The target was a ricin B lectin domain-containing protein from Actinomycetes, possibly just one domain of it.

Target sequence: MRPATRLFSTAMALLCAVPTLLFTGTDAASAQPTAAKTALSVRHFYNDRFQRCLDADTNTGGNGGVVQLWDCGPWNQQDWDVRPDGSLYNLRFQRCLDADINTGGNGGVVQLWDCGPWNQQQWVLRPDGSVYNVRFQRCLDADINTGNHNGGKVQLWDCGPWNQQWWH

Starting minibinder: SDEVRAVEDEIDRMLEELRDMVRRGEGSLEEQRRRIKELYYKAFRGLGLSEYQARATSEIHFRNATREEIAGILEEVFV

The two are predicted to dock like this:
């Protein structure tokens, strides 16, 4: 059996082992009405520690736009489409949640940017409520020094068992 | 078909290159990770995943791969 054929077999097995995050969009893209599927995938990200939502600042909504904590409301800058490719798409600004590649350590900038196929825009929604960035192997984090105000900083930080990293 | 054969030939070449790299103790772990991720990206694309799904899946499974895990995959595929 060719090595390539064996690789395909191992790849198939990996798809069977990761059931929910990767399969939610595949069948929908091929068969179902987009409007109903879009509604199911759009949500807020409520921070358990600060009782505020992930918010795209309406004053800076272009590339490099500020992503912050803000009082939860019915506004579409707080509506995020959870896409099958792991991207989080902001409905108001039609851009994706992006970990700035120039600052990818602890305290790294999280921003809006044009959506692309890059792994700094790939986020894993983990069962504990954490939101894991694939490129920098860090979690979406509400800065504890500023999170108790509107405009609180949202950043990358080492993943840990802290409620400033739990987004429901 | 000739398209399927061409993809399989490319994957075989990439696997052989990575195996030789690993056997010689060459390449940083980051380079070995990059190569195994690209291999699985191509495999997932061939299985019908979208470009984004294939990239995300390969990253999720191999972002923290160890040298031992990569070597073990190569042993399995070259049996």
């Amino acid at each position: 059996m060719r090595p390539a054929t064996r690789l395909f077999s191992t790849a198939m097995a990996l798809l069977c082992a990761v059931p929910t995050l990767l399969f939610t969009g595949t069948d929908a893209a091929s068969a179902q009405p987009t409007a109903a599927k879009t509604a199911l995938s759009v949500r807020h990200f409520y921070n358990d520690r600060f009782q505020r939502c992930l918010d795209a600042d309406t004053n800076t909504g272009g590339n490099g736009g500020v992503v912050q904590l803000w009082d939860c409301g019915p506004w579409n800058q707080q509506d995020w489409d959870v896409r099958p490719d792991g991207s989080l798409y902001n409905l108001r600004f039609q851009r994706c949640l992006d970990a700035d590649i120039n600052t990818g350590g602890n305290g790294g900038v999280v921003q809006l940017w044009d959506c692309g196929p890059w792994n700094q825009q790939q986020w894993v929604l983990r069962p504990d409520g954490s939101v894991y960035n694939v490129r920098f192997q860090r979690c979406l984090d509400a800065d504890i020094n500023t999170g108790n105000h509107n405009g609180g900083k949202v950043q990358l930080w080492d993943c840990g068992p802290w409620n400033q990293q739990w987004w429901h | 078909s000739d398209e399927v054969r061409a993809v399989e030939d490319e994957i075989d070449r990439m696997l052989e290159e990575l195996r030789d790299m690993v056997r010689r103790g060459e390449g940083s772990l980051e380079e070995q990770r990059r190569r195994i991720k690209e291999l699985y990206y191509k495999a997932f694309r061939g299985l019908g995943l979208s470009e984004y799904q294939a990239r995300a899946t390969s990253e999720i499974h191999f972002r923290n791969a160890t040298r031992e895990e990569i070597a073990g995959i190569l042993e399995e595929v070259f049996v």

Every structure here was computed, and each verdict rests on a prediction about the interface rather than a measured affinity.

The first candidate put tyrosine in place of the binder's Arg63 and isoleucine in place of Val77, and the modelled interaction got stronger. In a loop, Arg63 had lacked a steady partner, whereas the tyrosine lay against the target's Tyr89 as the binder shifted. On helix 4, Ile77 kept the target's Leu7 and traded Arg6 for Pro3. Either change could have been responsible, and both entered the template, the running best on which later candidates were built.

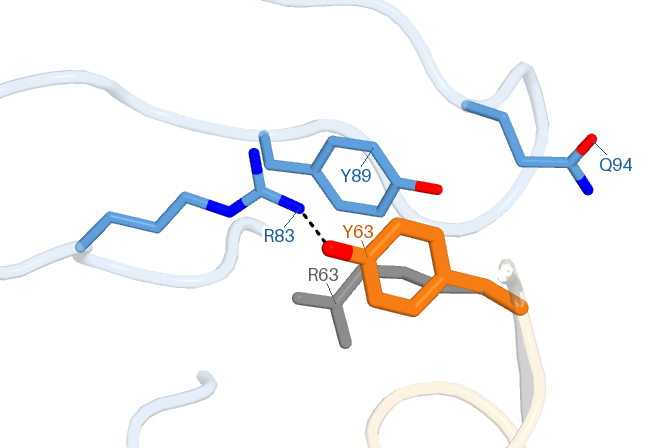
Tyrosine in place of Arg63, overlaid near the target's Arg83, Tyr89 and Gln94, with the old side chain gray, the new one orange and target residues blue. In every panel, a dashed line is a polar contact in that particular model; the text goes by what most predictions agree on, which may be fewer bonds.

Isoleucine in place of Glu59, with methionine in place of Ile77, was predicted to weaken binding sharply. Glu59, on helix 3, had no regular partner in this template, while Ile77 rested on the target's Pro3 and Leu7. The variant could not be placed with confidence, so neither the lost charge nor the more flexible methionine could be singled out.

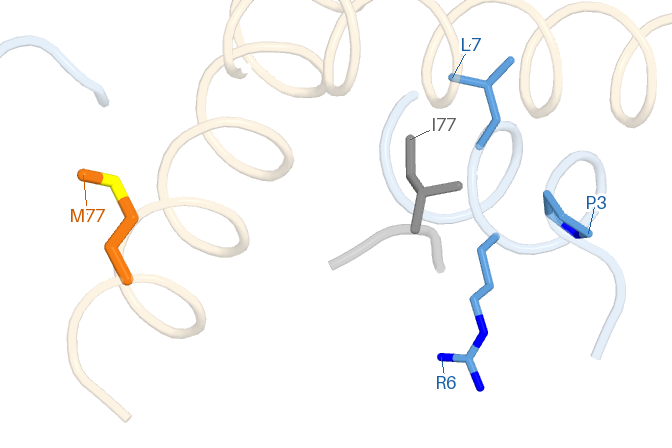
Methionine in place of Ile77, overlaid beside the target's Pro3, Arg6 and Leu7.

With methionine in place of Asp12 and asparagine in place of Tyr40, the predicted effect was strongly negative. Asp12, on helix 1, had formed a salt bridge with the target's Arg2 and a hydrogen bond to the Ala4 backbone. Tyr40, on helix 2, had covered the target's Leu7, Thr10, Ala11 and Leu14 and hydrogen-bonded to Thr10. No reliable pose emerged, plausibly because methionine lacks the charge and asparagine the broad ring.

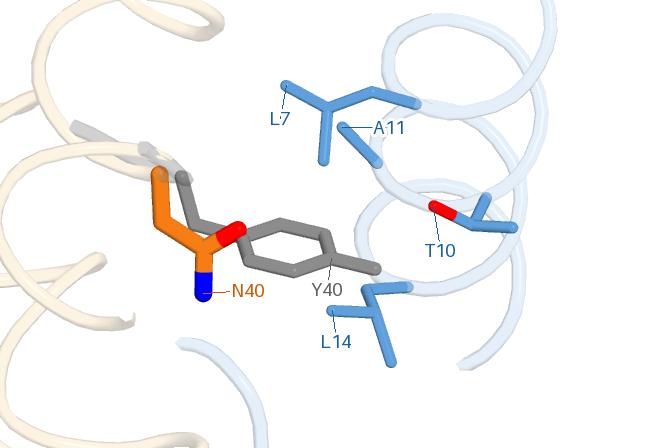
Asparagine in place of Tyr40, overlaid against the target's Leu7, Thr10, Ala11 and Leu14.

Arginine in place of Ile11 underperformed badly in silico. This helix 1 isoleucine had nestled against the target's Ala4 and Phe8, and without it the binding mode became uncertain. A long, charged side chain was probably a poor match for that nonpolar patch.

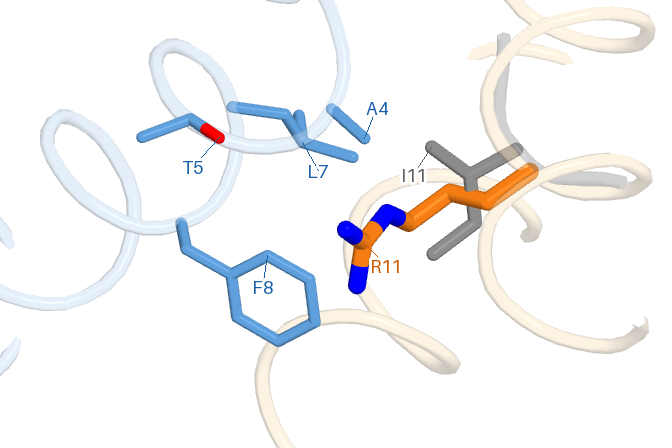
Arginine in place of Ile11, overlaid near the target's Ala4, Leu7 and Phe8.

The next candidate carried tyrosine in place of Lys37 and histidine in place of Glu69, and was predicted to destabilize the complex severely. No dependable pose was found, although neither original residue, on helices 2 and 4 respectively, had consistently touched the target. The contacts did not explain this result.

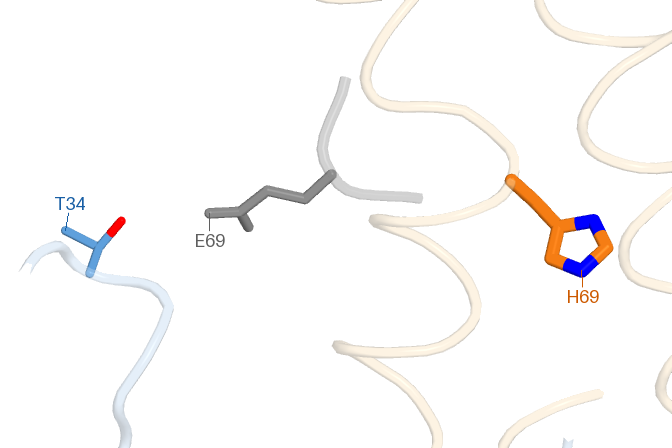
Histidine in place of Glu69, overlaid with the target's Thr34.

Arginine in place of Tyr63, together with tyrosine in place of Phe78, made the modelled interaction weaker. The restored arginine gave up the target's Tyr89 and found no lasting substitute, while the new ring on helix 4 still met the target's Pro3. The binder also moved, and its Leu15 lost the target's Leu7. Losing the ring at 63 may have mattered, but the added hydroxyl at 78 could not be ruled out, and the template stayed as it was.

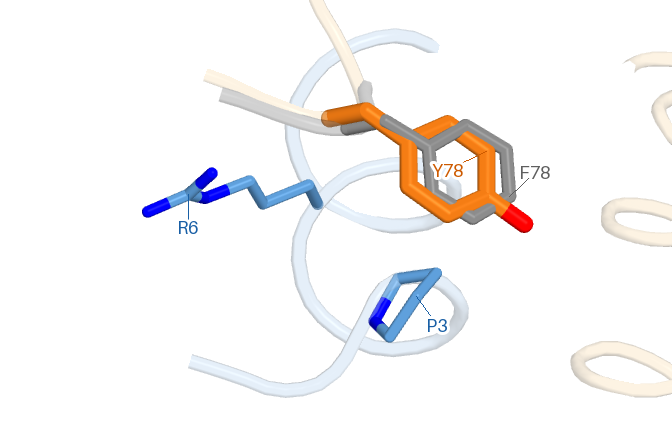
Tyrosine in place of Phe78, overlaid beside the target's Pro3 and Arg6.

Valine in place of Ile77 outperformed the template by a wide margin in silico. The smaller residue left the target's Pro3, regained Arg6 and kept Leu7. The pose shifted, bringing the binder's Tyr52 against the target's Asp85, Gly86 and Gln122, so the shorter side chain may have let helix 3 seat better. This became the template. It differed from the start only by Tyr63, which suggested that the tyrosine had driven the first gain despite the isoleucine.

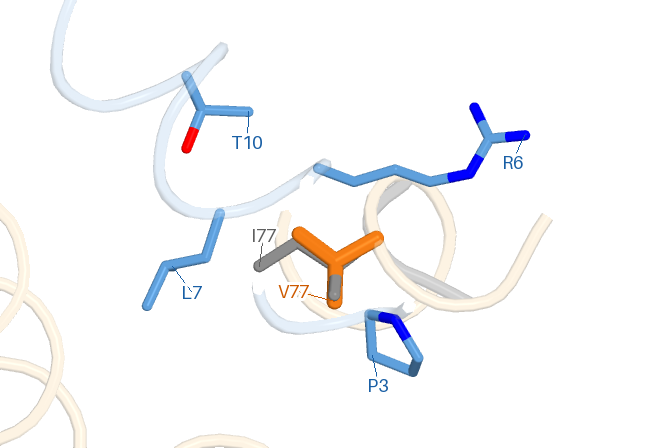
Valine in place of Ile77, overlaid among the target's Pro3, Arg6, Leu7 and Thr10.

Serine in place of Glu8, paired with alanine in place of Glu59, had a large negative predicted effect. Glu8, on helix 1, had made a salt bridge to the target's Arg2 and touched Ala4. In the current template, Glu59 paired with the target's Arg126 and both leaned on and hydrogen-bonded to Tyr132. Short, neutral side chains cannot make those salt bridges, which may be why the pose became unreliable, though their separate costs were unknown.

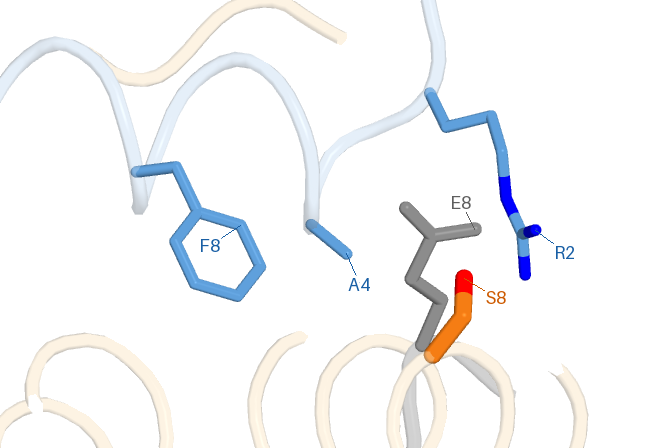
Serine in place of Glu8, overlaid near the target's Arg2, Ala4 and Phe8.

Asparagine in place of Ile11 was predicted to weaken binding greatly. The isoleucine's fit against the target's Ala4 and Phe8 gave way to an uncertain pose. Since a compact, neutral amide fared poorly just as arginine had, the likely common cause was the loss of a hydrophobic side chain.

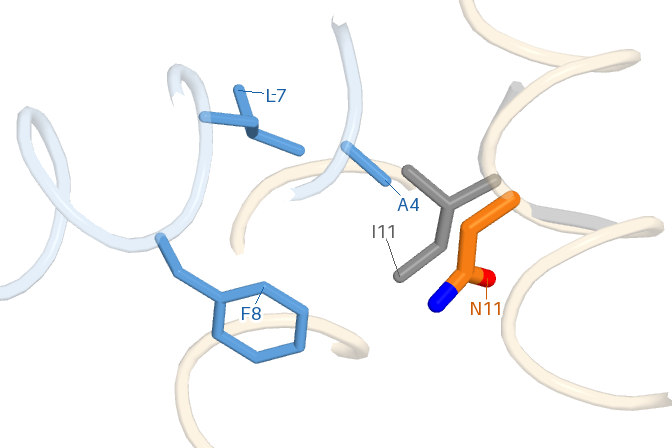
Asparagine in place of Ile11, overlaid beside the target's Ala4, Leu7 and Phe8.

With proline in place of Ala56 and arginine in place of Tyr63, the modelled interaction got much weaker. Ala56 had sat against the target's Val124. Tyr63, by now, lay along the target's Arg126, Pro127 and Asp128 and hydrogen-bonded to the Asp128 backbone. Neither replacement held a stable contact, and as the binder moved, its Tyr52 left the target's Asp85, Gly86 and Gln122. Proline may have distorted helix 3, and arginine may have been repelled by Arg126.

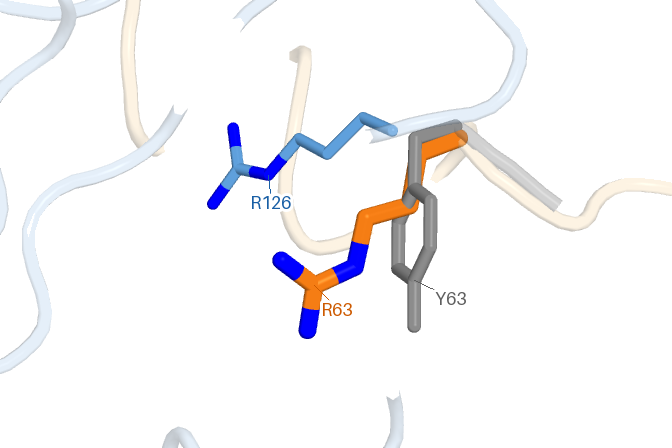
Arginine in place of Tyr63, overlaid next to the target's Arg126.

Glutamate in place of Arg55 and phenylalanine in place of His61, both on helix 3, were together predicted to stabilize the complex. Position 55 touched the target's Val134 before and after. Phe61 kept the histidine's contact with the target's Leu14 and also reached Val18, although the binder's Tyr52 stopped packing against the target's Trp123. A nonpolar ring plausibly suited leucine and valine better, but neither change was tested alone. Both were carried into the template.

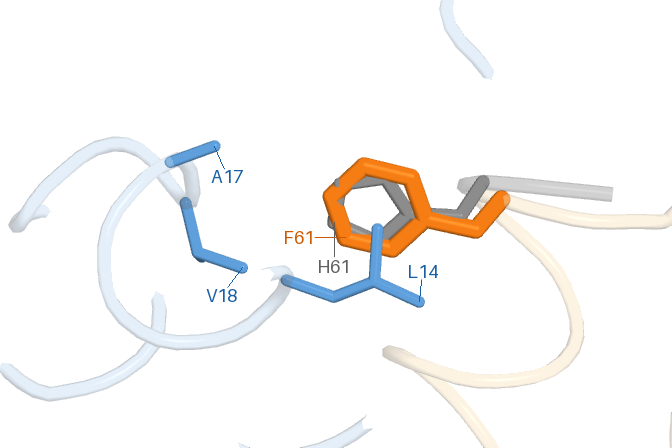
Phenylalanine in place of His61, beside the target's Leu14, Ala17 and Val18.

A candidate with methionine in place of Leu15 and lysine in place of Gln53 fell far below the template in silico. On helix 1, methionine retained the leucine's partners, the target's Pro3 and Leu7. On helix 3, Gln53 had rested against the target's Phe23, whereas lysine only grazed Leu22, Gly25, Asp27 and Pro84. The binder's Val77 also lost the target's Leu7. Thinner packing may have been the cause, though it could not be pinned on one change.

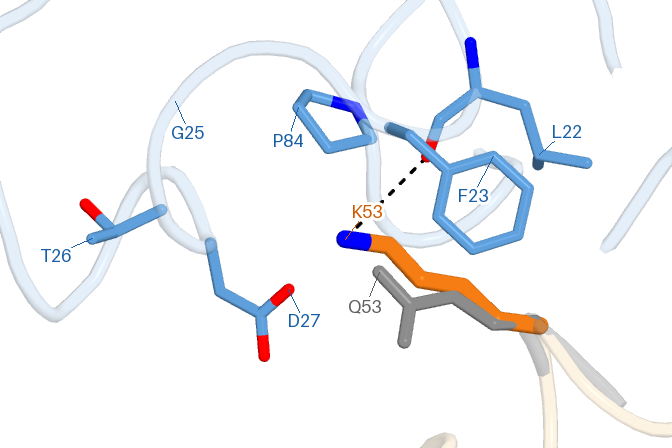
Lysine in place of Gln53, among the target's Leu22, Phe23, Gly25, Asp27 and Pro84.

For tyrosine in place of Phe61 and arginine in place of Glu76, the predicted effect was heavily negative, with no trustworthy pose. Phe61 had lain against the target's Leu14 and Val18, where a hydroxyl might have lacked a partner. Glu76, on helix 4, had only brushed the target's Arg6 and Thr10, but reversing its charge near Arg6 could also have hurt.

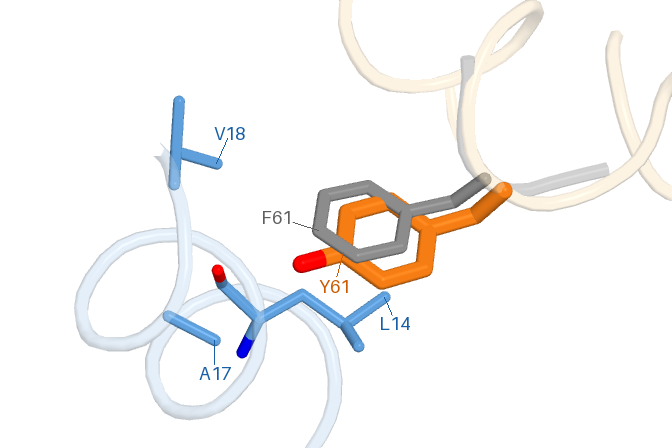
Tyrosine in place of Phe61, overlaid near the target's Leu14, Ala17 and Val18.

Threonine in place of Asp12, alongside valine in place of Leu47, was predicted to destabilize the complex substantially and left its geometry in doubt. Threonine could not reproduce the aspartate's salt bridge to the target's Arg2. Leu47, on helix 2, had fitted against the target's Phe8, Ala11 and Met12, and valine may have been too short to do so. Both replacements also tend to suit helices poorly.

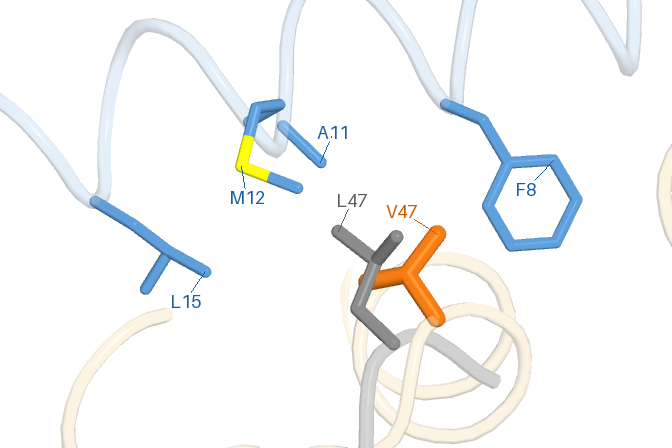
Valine in place of Leu47, overlaid against the target's Phe8, Ala11, Met12 and Leu15.

Tyrosine in place of Leu39, combined with aspartate in place of Glu76, underperformed severely in silico and gave no convincing pose. Leu39, on helix 2, had met the target's Leu7, and a bulky ring may have crowded that spot. Glu76 had made only glancing contact with the target's Arg6 and Thr10, so the contacts said little about the cost of shortening it.

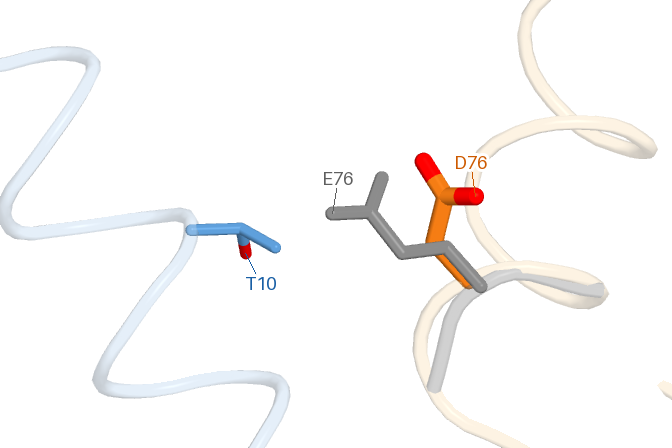
Aspartate in place of Glu76, overlaid near the target's Thr10.

The best design overall was the template carrying Glu55, Phe61 and Tyr63, with Val77 restored. It far outperformed the starting minibinder in silico, and its interface was predicted with confidence.

Final sequence: SDEVRAVEDEIDRMLEELRDMVRRGEGSLEEQRRRIKELYYKAFRGLGLSEYQAEATSEIFFYNATREEIAGILEEVFV

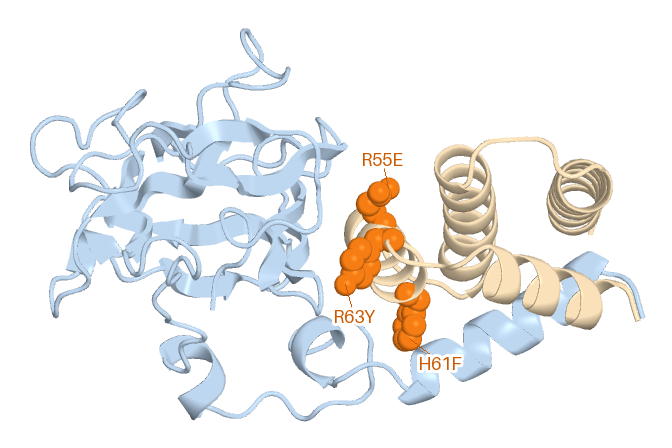
The final complex, with the target pale blue, the binder pale orange and the side chains that differ from the start as orange spheres.

The predictions favored a binder that wrapped the target's greasy helical stretch from Pro3 to Leu15 in hydrophobic side chains. The binder's Ile11, Leu15, Leu39, Tyr40, Ala43, Phe44, Leu47, Phe62 and Phe78 lined that surface, with Phe61 extending the cover to the target's Val18. The clearest preferences, each from single changes, were for isoleucine over polar residues at 11 and valine over isoleucine at 77. The binder's acidic Glu8, Asp9 and Asp12 paired with the target's Arg2.

They also favored a second patch on the target's strands and nearby loops. There the binder's Tyr52 met Asp85, Gly86 and Gln122 and hydrogen-bonded to the Trp123 backbone, its small Ala56 and hydrophobic Ile60 lay against Val124, its Glu59 paired with Arg126, and its Tyr63 reached Pro127 and Asp128. On the weaker evidence of paired changes, the predictions argued against removing the acids facing the target's arginines, shrinking Tyr40 or Leu47, enlarging Leu39, adding a hydroxyl at 61, and placing lysine at 53, proline at 56 or arginine at 63.